Engineer: The surface this binder covers is a largely hydrophobic stretch of helices and adjoining loops, with charged residues along its edges. It belongs to a bacterial DUF433 domain-containing protein, and the binder is an 81-residue minibinder with three helices.

Target sequence: MTAEQKARLSEVIWVDPERLSGTPCFKGTRVPVQHLLDYIEGSSTIDEFFQDYPSVTREQVIQFLELGKDQLVECVSS

Starting binder sequence: DNFFYFLNNFFNKIFIELILKIIYSLMKRASPSRAKKLQELKEKVKEFQKKQQQGEELPEEAKEQIAKLAKEAVEEFKELL

The predicted pose of the binder on its target:
Amino acid sequence: MTAEQKARLSEVIWVDPERLSGTPCFKGTRVPVQHLLDYIEGSSTIDEFFQDYPSVTREQVIQFLELGKDQLVECVSS
Amino acid sequence: DNFFYFLNNFFNKIFIELILKIIYSLMKRASPSRAKKLQELKEKVKEFQKKQQQGEELPEEAKEQIAKLAKEAVEEFKELL
Repeated sequence: MTAEQKARLSEVIWVDPERLSGTPCFKGTRVPVQHLLDYIEGSSTIDEFFQDYPSVTREQVIQFLELGKDQLVECVSS
Repeated sequence: DNFFYFLNNFFNKIFIELILKIIYSLMKRASPSRAKKLQELKEKVKEFQKKQQQGEELPEEAKEQIAKLAKEAVEEFKELL
């Protein structure tokens, strides 16, 4: 993972070792990123995710998706 | 820095899962022909995940194909946000 990717990631997610055993959460929230993944797979819509976790913005989710896409590309290119 | 070491492991596991879940979500809305292509991508990503868990690597050509198709799936999913 490049230094640029690490900087972008730290603006989108964070880890508090005293909470949730260090589970990565959306920056400024206690909402685990895993909850987004659960909503994407389940019968719930993405709109329901934002209704249930209003502290998470659509921009944060977009940035998380972009980082995941970019990380996968980096993994296969190296 | 513990944060970045943790995130490297997180990326090796969670983003592959993210891609699989995005593919699943897109398949629910797709036409039959698109769903078939998404199913093929899903199977390739699952094979990649399995080999990665076993410490094996896919051929570089297969990894490049997965990255290309995953980029397309992520862009399509972003239209739903």

Analyst: All the structures and binding outcomes we discuss are computed predictions, not measurements. Each variant is compared with the parent sequence, meaning the best design so far, and substitutions are always in the binder.

Engineer: Phe4 rests against target Lys6, while Leu81 touches target Ile46, Val61 and Ile62. What happens with Phe4 to Glu and Leu81 to Arg?

Analyst: The variant ranks about the same, so the parent sequence stays. Glu4 forms a salt bridge with target Lys6, and Arg81 forms one with target Asp47, plus a backbone hydrogen bond. These polar contacts may offset the lost hydrophobic packing.

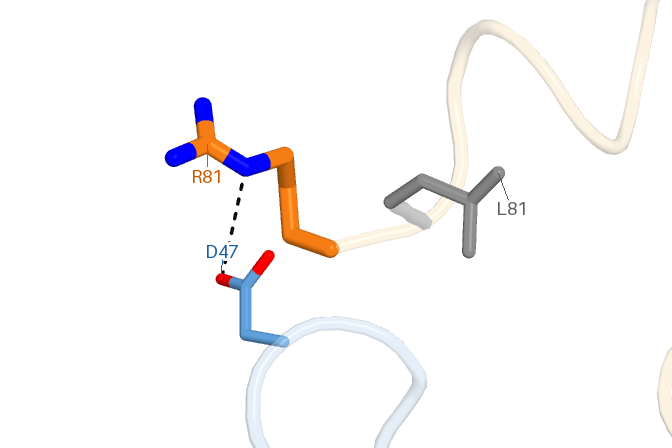
Leu81 to Arg near target Asp47, with the old binder laid onto the new pose, the old side chain gray, the new one orange and the target residue blue. These views use one predicted model apiece and draw its polar contacts as dashes; a bond that most other predictions lack is treated as absent in the text.

Engineer: Phe3, in the binder's opening loop, lies against target Trp14 and Val15. What about Phe3 to Ile?

Analyst: Predicted affinity is essentially unchanged, and Phe3 stays. Ile3 keeps target Val15 but loses Trp14, while binder Leu7 also reaches Val15. An aromatic ring seems dispensable here.

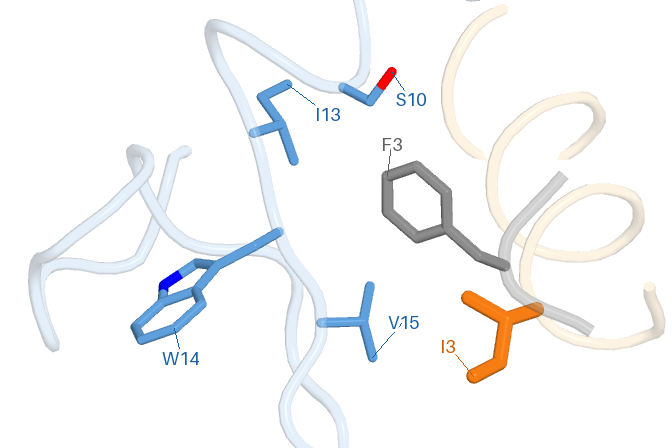
Phe3 to Ile beside target Ser10, Ile13, Trp14 and Val15.

Engineer: Consider Phe6 to Leu, Lys28 to Glu and Phe77 to Thr. On the target, Phe6 touches Val15 and Pro24, Lys28 hydrogen-bonds to the Gly42 backbone, and Phe77 covers Ile40 and Leu65.

Analyst: That combination is computed to be unfavorable and is dropped. The binder cannot be placed reliably, so its new contacts are unknown. Shrinking two aromatic side chains and removing a hydrogen-bond donor could each contribute.

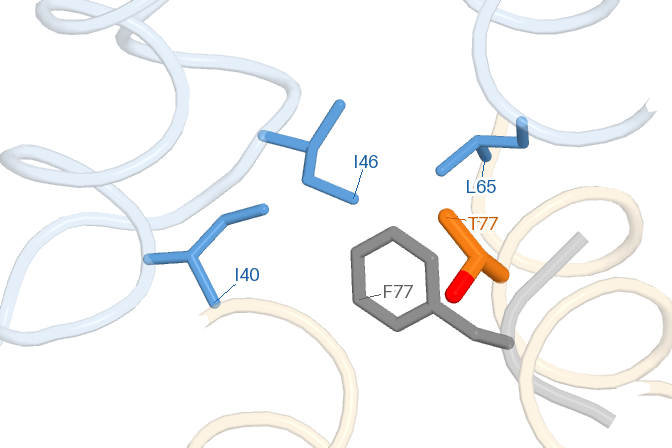
Phe77 to Thr with target Ile40, Ile46 and Leu65.

Engineer: Leu7 touches target Leu9 and Ile13, Leu18 sits among target Leu37, Phe64 and Leu65, and Lys21 pairs with target Glu41. How do Leu7 to Val, Leu18 to Ala and Lys21 to Glu fare?

Analyst: They rank worse and are not kept. Val7 retains its contacts and adds target Val15, but Ala18 only grazes the hydrophobic patch, and Glu21 puts a negative charge beside target Glu41. Lost packing and repulsion are both plausible causes.

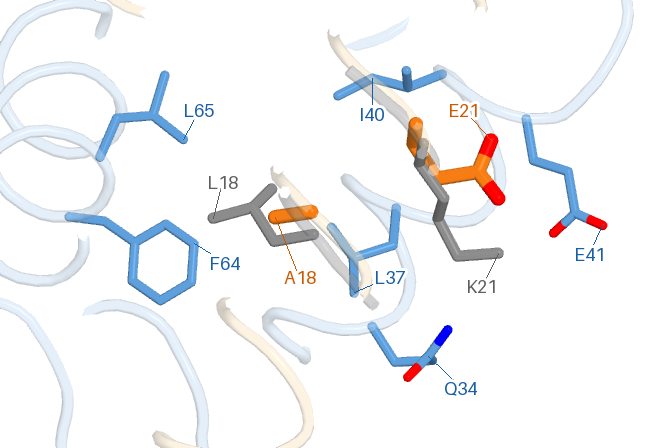
Lys21 to Glu and Leu18 to Ala with target Leu37, Glu41, Phe64 and Leu65.

Engineer: What about Leu18 to Glu at that same patch, together with Ala67 to Leu, where the alanine touches target Val73?

Analyst: The pair is expected to reduce affinity, so the parent sequence stands. No dependable bound structure emerges. Burying a carboxylate among hydrophobic side chains is usually costly, which makes Glu18 the likelier cause, though Leu67 may contribute.

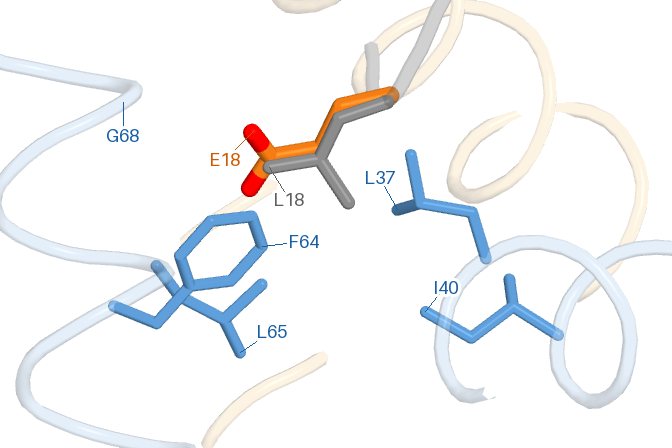
Leu18 to Glu among target Leu37, Ile40, Phe64 and Leu65.

Engineer: Ile14 brushes target Gln34 and Leu37, and Lys63 lies against target Val76. What follows from Ile14 to Asn and Lys63 to Met?

Analyst: This variant ranks worse and is set aside. Met63 still meets target Val76, but Asn14 has no stable contact, and binder Phe15 loses target Phe64, Leu67 and Gln71 while gaining Leu72. A polar residue at 14 may unsettle the neighboring packing.

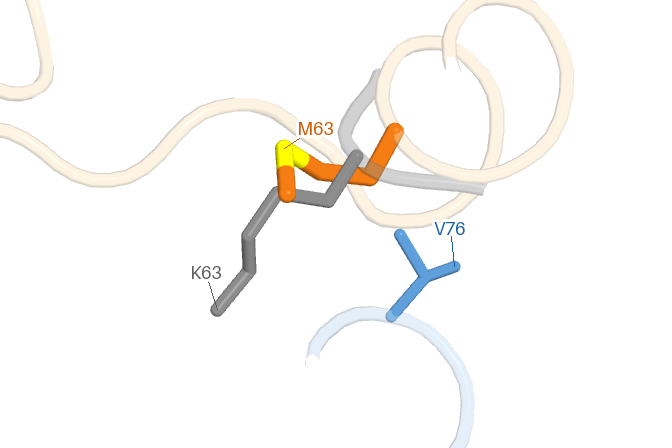
Lys63 to Met beside target Val76.

Engineer: And Ala67 to Lys alone, at the position facing target Val73?

Analyst: It is computed to be favorable and enters the parent sequence. Lys67 spans target Val73 and Val76 and hydrogen-bonds to Ser77. Lysine probably suits this spot because its long hydrocarbon stem covers the valines while its amine reaches a polar partner.

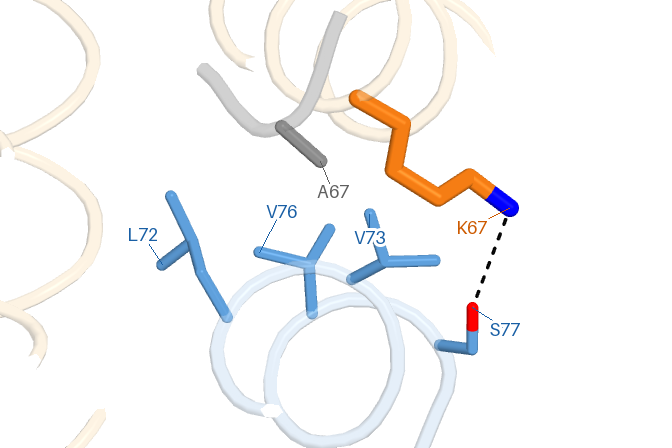
Ala67 to Lys with target Leu72, Val73, Val76 and Ser77.

Engineer: Ile14 and Glu17 now both touch target Leu37, and Ile66 skims target Leu72 and Val76. What of Ile14 to Leu, Glu17 to Ser and Ile66 to Val?

Analyst: Together they rank worse, and none is carried forward. Leu14 adds target Phe64, but Ser17 hardly reaches Leu37, and Val66 only grazes Val76. The two shortened side chains may give up more than the leucine adds.

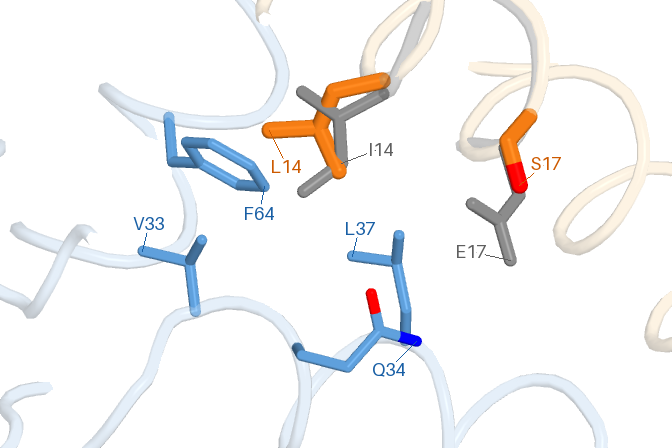
Ile14 to Leu and Glu17 to Ser with target Val33, Gln34, Leu37 and Phe64.

Engineer: Asn8 contacts target Met1, and Lys63 still meets target Val76. Do Asn8 to Phe and Lys63 to Leu change anything?

Analyst: The ranking holds level, and the parent sequence is retained. Phe8 touches target Met1 and Gln71, and Leu63 keeps Val76. Binder Asn12 loses its hydrogen bond to target Gln71, which may cancel the added packing.

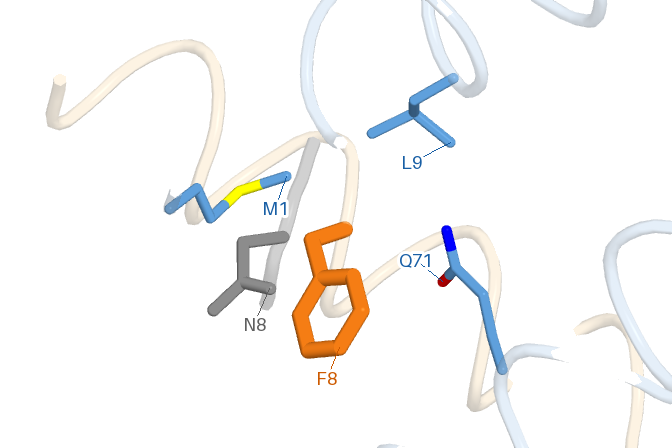
Asn8 to Phe near target Met1, Leu9 and Gln71.

Engineer: Take Ile22 to Leu, Lys63 to Glu and Lys71 to Glu. On the target, Ile22 lightly touches Ile40 and Leu65, Lys63 meets Val76, and Lys71 lies along Lys69 and Val73.

Analyst: These are expected to reduce affinity sharply and are discarded. Leu22 settles against target Ile40 and Glu63 keeps Val76, but Glu71 loses Val73, and binder Phe48 loses target Cys75. Two charge reversals may disturb how the third helix sits, although the contacts do not fully explain so large a drop.

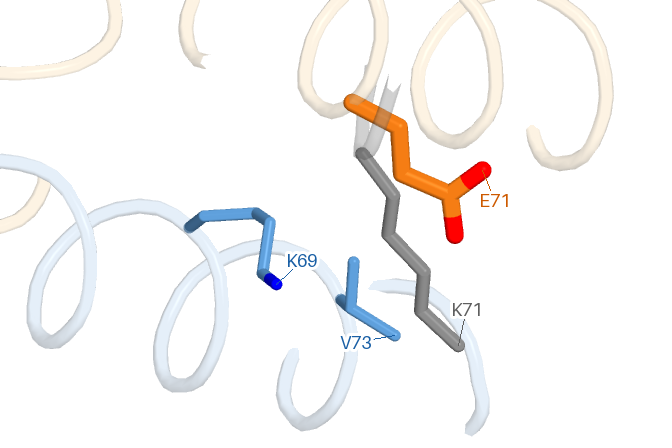
Lys71 to Glu beside target Lys69 and Val73.

Engineer: With Ile14 on target Leu37, and Phe77 on target Ile40 and Leu65, how does Ile14 to Leu do alongside Phe77 to Tyr?

Analyst: The variant ranks better and becomes the parent sequence. Leu14 shifts to target Val33 and Phe64, Tyr77 preserves the ring's contacts, and binder Ile22 gains target Ile40. A closer hydrophobic fit is plausible, but neither substitution can take sole credit, and Leu14 also appears in a variant that ranks worse.

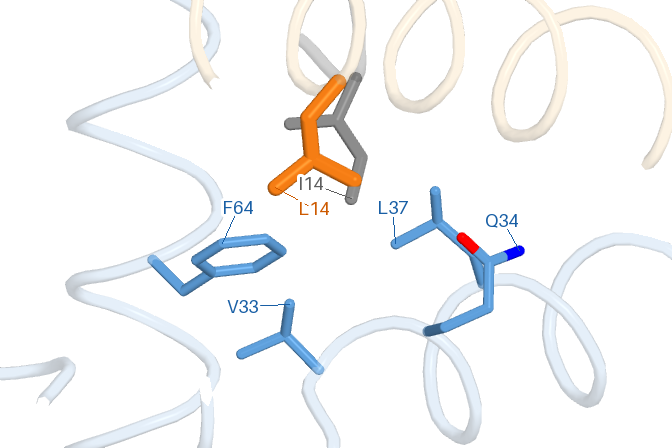
Ile14 to Leu among target Val33, Gln34, Leu37 and Phe64.

Engineer: What about Leu18 to Arg, Phe48 to Asp and Lys67 to Phe? On the target, Leu18 covers Leu37, Phe64 and Leu65, Phe48 covers Cys75 and Val76, and Lys67 reaches Val73, Val76 and Ser77.

Analyst: That set is computed to be strongly unfavorable and is rejected. There is no trustworthy placement of the binder. Putting charges into two hydrophobic contacts is a likely cause, and phenylalanine cannot supply the lysine's hydrogen bond.

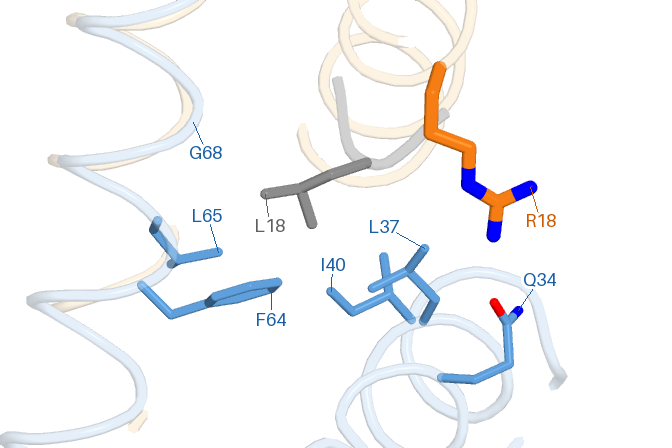
Leu18 to Arg near target Leu37, Phe64 and Leu65, with the variant laid onto the earlier design's pose.

Engineer: Phe11 nestles against target Leu9, Ile13 and Pro24. What does Phe11 to Asn do?

Analyst: It is computed to be roughly neutral, and Phe11 remains. Asn11 only brushes target Met1 and Leu9. Meanwhile, binder Phe6 picks up target Val15 and Pro24, and binder Glu17 hydrogen-bonds to target Gln34, which may compensate.

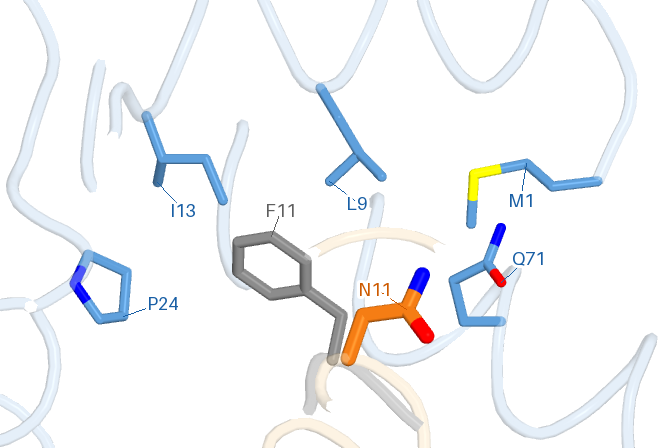
Phe11 to Asn with target Met1, Leu9, Ile13 and Pro24.

Engineer: Lys28 bonds to the backbone of target Gly42, Phe48 covers target Cys75 and Val76, and Leu81 sits among target Ile46, Phe50, Val61 and Ile62. How do Lys28 to Met, Phe48 to Val and Leu81 to Asp rank?

Analyst: Far worse, leaving the parent sequence in place. None of the new residues holds a stable contact with the target. Lost hydrophobic coverage at 48 and 81 probably matters, though their shares cannot be separated.

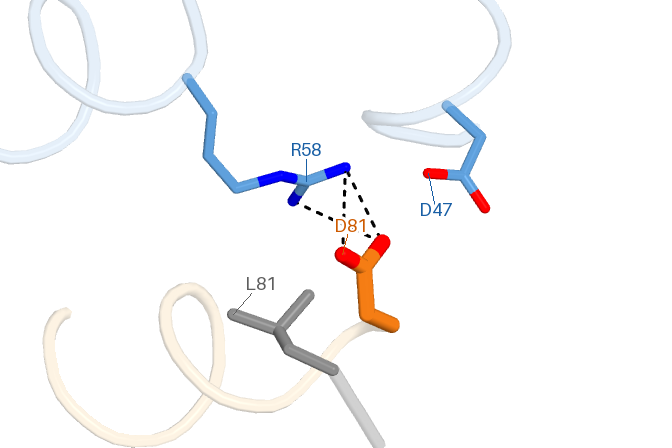
Leu81 to Asp near target Asp47 and Arg58, with the old binder laid onto the new pose.

Engineer: Ser25 touches target Ile40, and Lys28 has that bond to target Gly42. What comes of Ser25 to Ala with Lys28 to Ser?

Analyst: Expected affinity is about the same, and neither is adopted. Ala25 scarcely reaches target Ile40, and Ser28 makes no lasting contact. The Lys28 hydrogen bond therefore seems to contribute little, which points toward positions 48 and 81 in the previous variant.

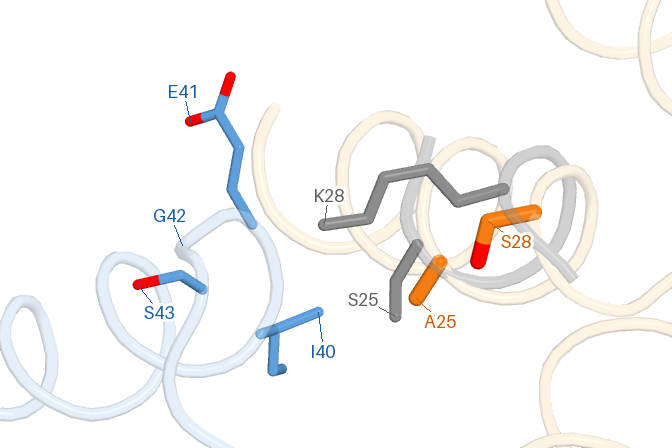
Lys28 to Ser and Ser25 to Ala beside target Ile40, Glu41, Gly42 and Ser43.

Engineer: Asp1 has no consistent partner on the target, and Leu80 just grazes target Ile46. What about Asp1 to Asn and Leu80 to Arg?

Analyst: They are expected to enhance affinity, and both join the parent sequence. Asn1 still lacks a partner, and Arg80 only skims target Ile46 and Arg58, so direct contacts do not explain the gain. A more positive binder may suit the target's many acidic residues.

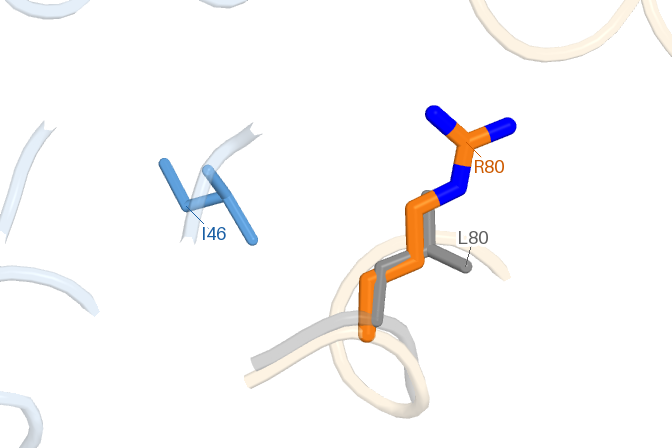
Leu80 to Arg beside target Ile46.

Engineer: Consider Leu7 to Ser, Phe11 to Trp and Tyr24 to Lys. On the target, Leu7 now brushes Val15, Phe11 touches Met1, Leu9, Ile13, Val15 and Pro24, and Tyr24 leans on Glu41.

Analyst: This combination ranks better and is carried forward. Ser7 has no stable contact, Trp11 keeps most of the old ring's partners, and Lys24 makes a salt bridge with target Glu41. Binder Lys28 also bonds to that glutamate's backbone. Charge pairing is a reasonable explanation, though no variant isolates it.

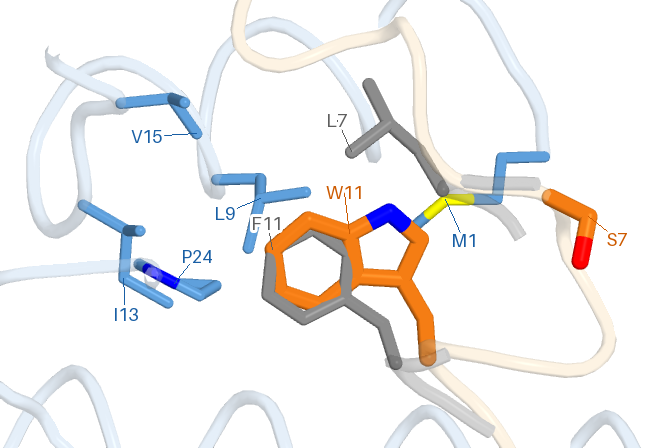
Phe11 to Trp and Leu7 to Ser with target Met1, Leu9, Ile13, Val15 and Pro24.

Engineer: Lys21 also pairs with target Glu41, Phe48 remains on target Cys75 and Val76, and Leu81 occupies the patch around target Ile46. What happens with Lys21 to Gln, Phe48 to Glu and Leu81 to Arg?

Analyst: The result is computed to be highly unfavorable, so all three are dropped. Gln21 touches target Glu41 without a salt bridge, and binder Lys24 loses its bridge too. Glu48 keeps only target Val76, and Arg81 sits near the like charge of target Arg58. Since Arg81 is tolerated alongside Glu4 in an earlier variant, the changes at 21 and 48 may matter more.

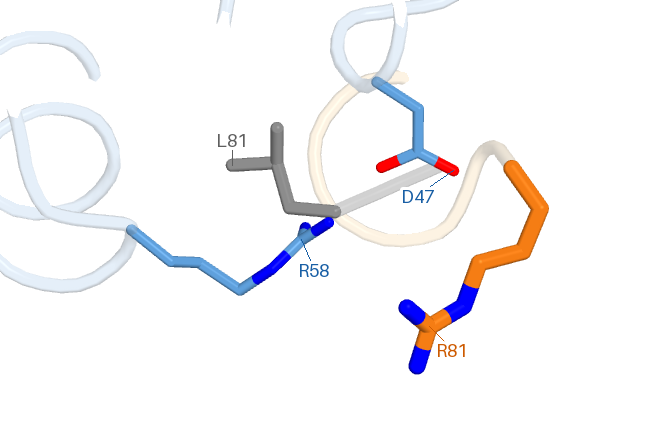
Leu81 to Arg near target Asp47 and Arg58, with the old binder laid onto the new pose.

Engineer: How about Phe3 to Gln, Phe6 to Tyr and Lys71 to Arg? On the target, Phe3 touches Trp14 and Val15, Phe6 touches Val15 and Pro24, and Lys71 lies along Lys69 and Val73.

Analyst: The variant is expected to enhance affinity and becomes the parent sequence. Gln3 moves to target Leu9, Tyr6 keeps its packing and hydrogen-bonds to the backbone of target Gly22, and Arg71 retains the lysine's contacts. Binder Asn1 and Asn2 gain bonds to the target backbone at Ser10, Ile13 and Val15. The opening loop seems better anchored, though the credit belongs to the set.

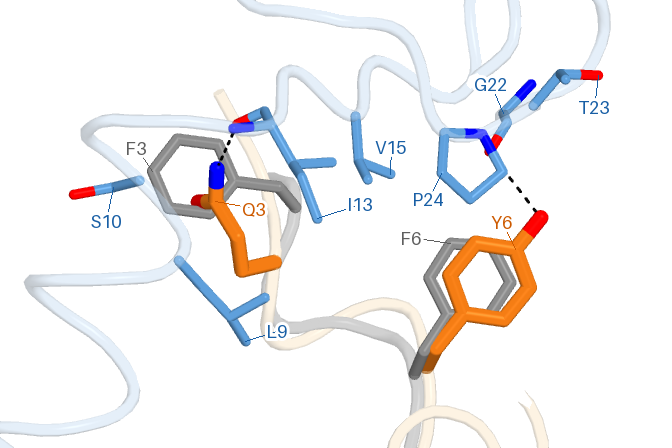
Phe6 to Tyr and Phe3 to Gln with target Leu9, Val15, Gly22 and Pro24.

Engineer: Which design ranks best overall?

Analyst: That one, which ranks far better than the start and has a confidently predicted interface. Its substituted residues are Asn1, Gln3, Tyr6, Ser7, Trp11, Leu14, Lys24, Lys67, Arg71, Tyr77 and Arg80.

Final binder sequence: NNQFYYSNNFWNKLFIELILKIIKSLMKRASPSRAKKLQELKEKVKEFQKKQQQGEELPEEAKEQIKKLAREAVEEYKERL

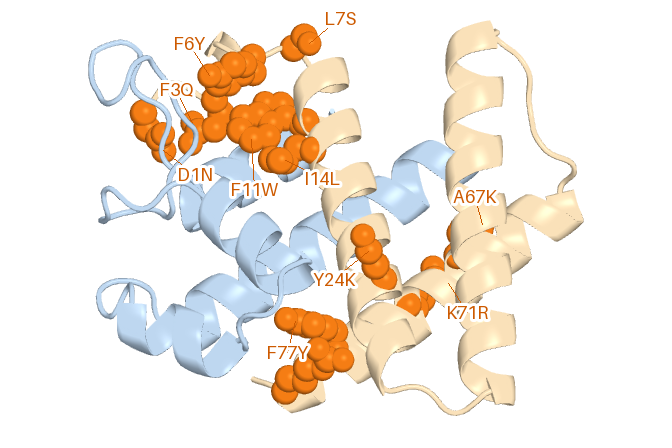
The whole final complex, with the target pale blue, the binder pale orange and the side chains that differ from the start as orange spheres.

Engineer: So what does this target want from a binder?

Analyst: The predictions favor a hydrophobic center. Binder Phe15 and Leu18 cover the target around Leu37, Phe64 and Leu65, an aromatic ring at 77 covers target Ile40 and Leu65, and Phe48 covers target Cys75 and Val76. Leu81 extends the coverage, although arginine can replace it in one setting.

At the edges, they favor long, positive side chains: lysines at 21 and 24 beside target Glu41, lysine or arginine at 71, and lysine at 67, the only gain traced to a single substitution. The opening loop and position 11 tolerate more variety, and the best design anchors that loop with hydrogen bonds to the target backbone.

They disfavor small or charged residues at 18 and 48, loss of the ring at 77 or the positive charge at 21, and acidic residues at 63 and 71 together. Those warnings come from combined substitutions, so each is an inference about the individual position.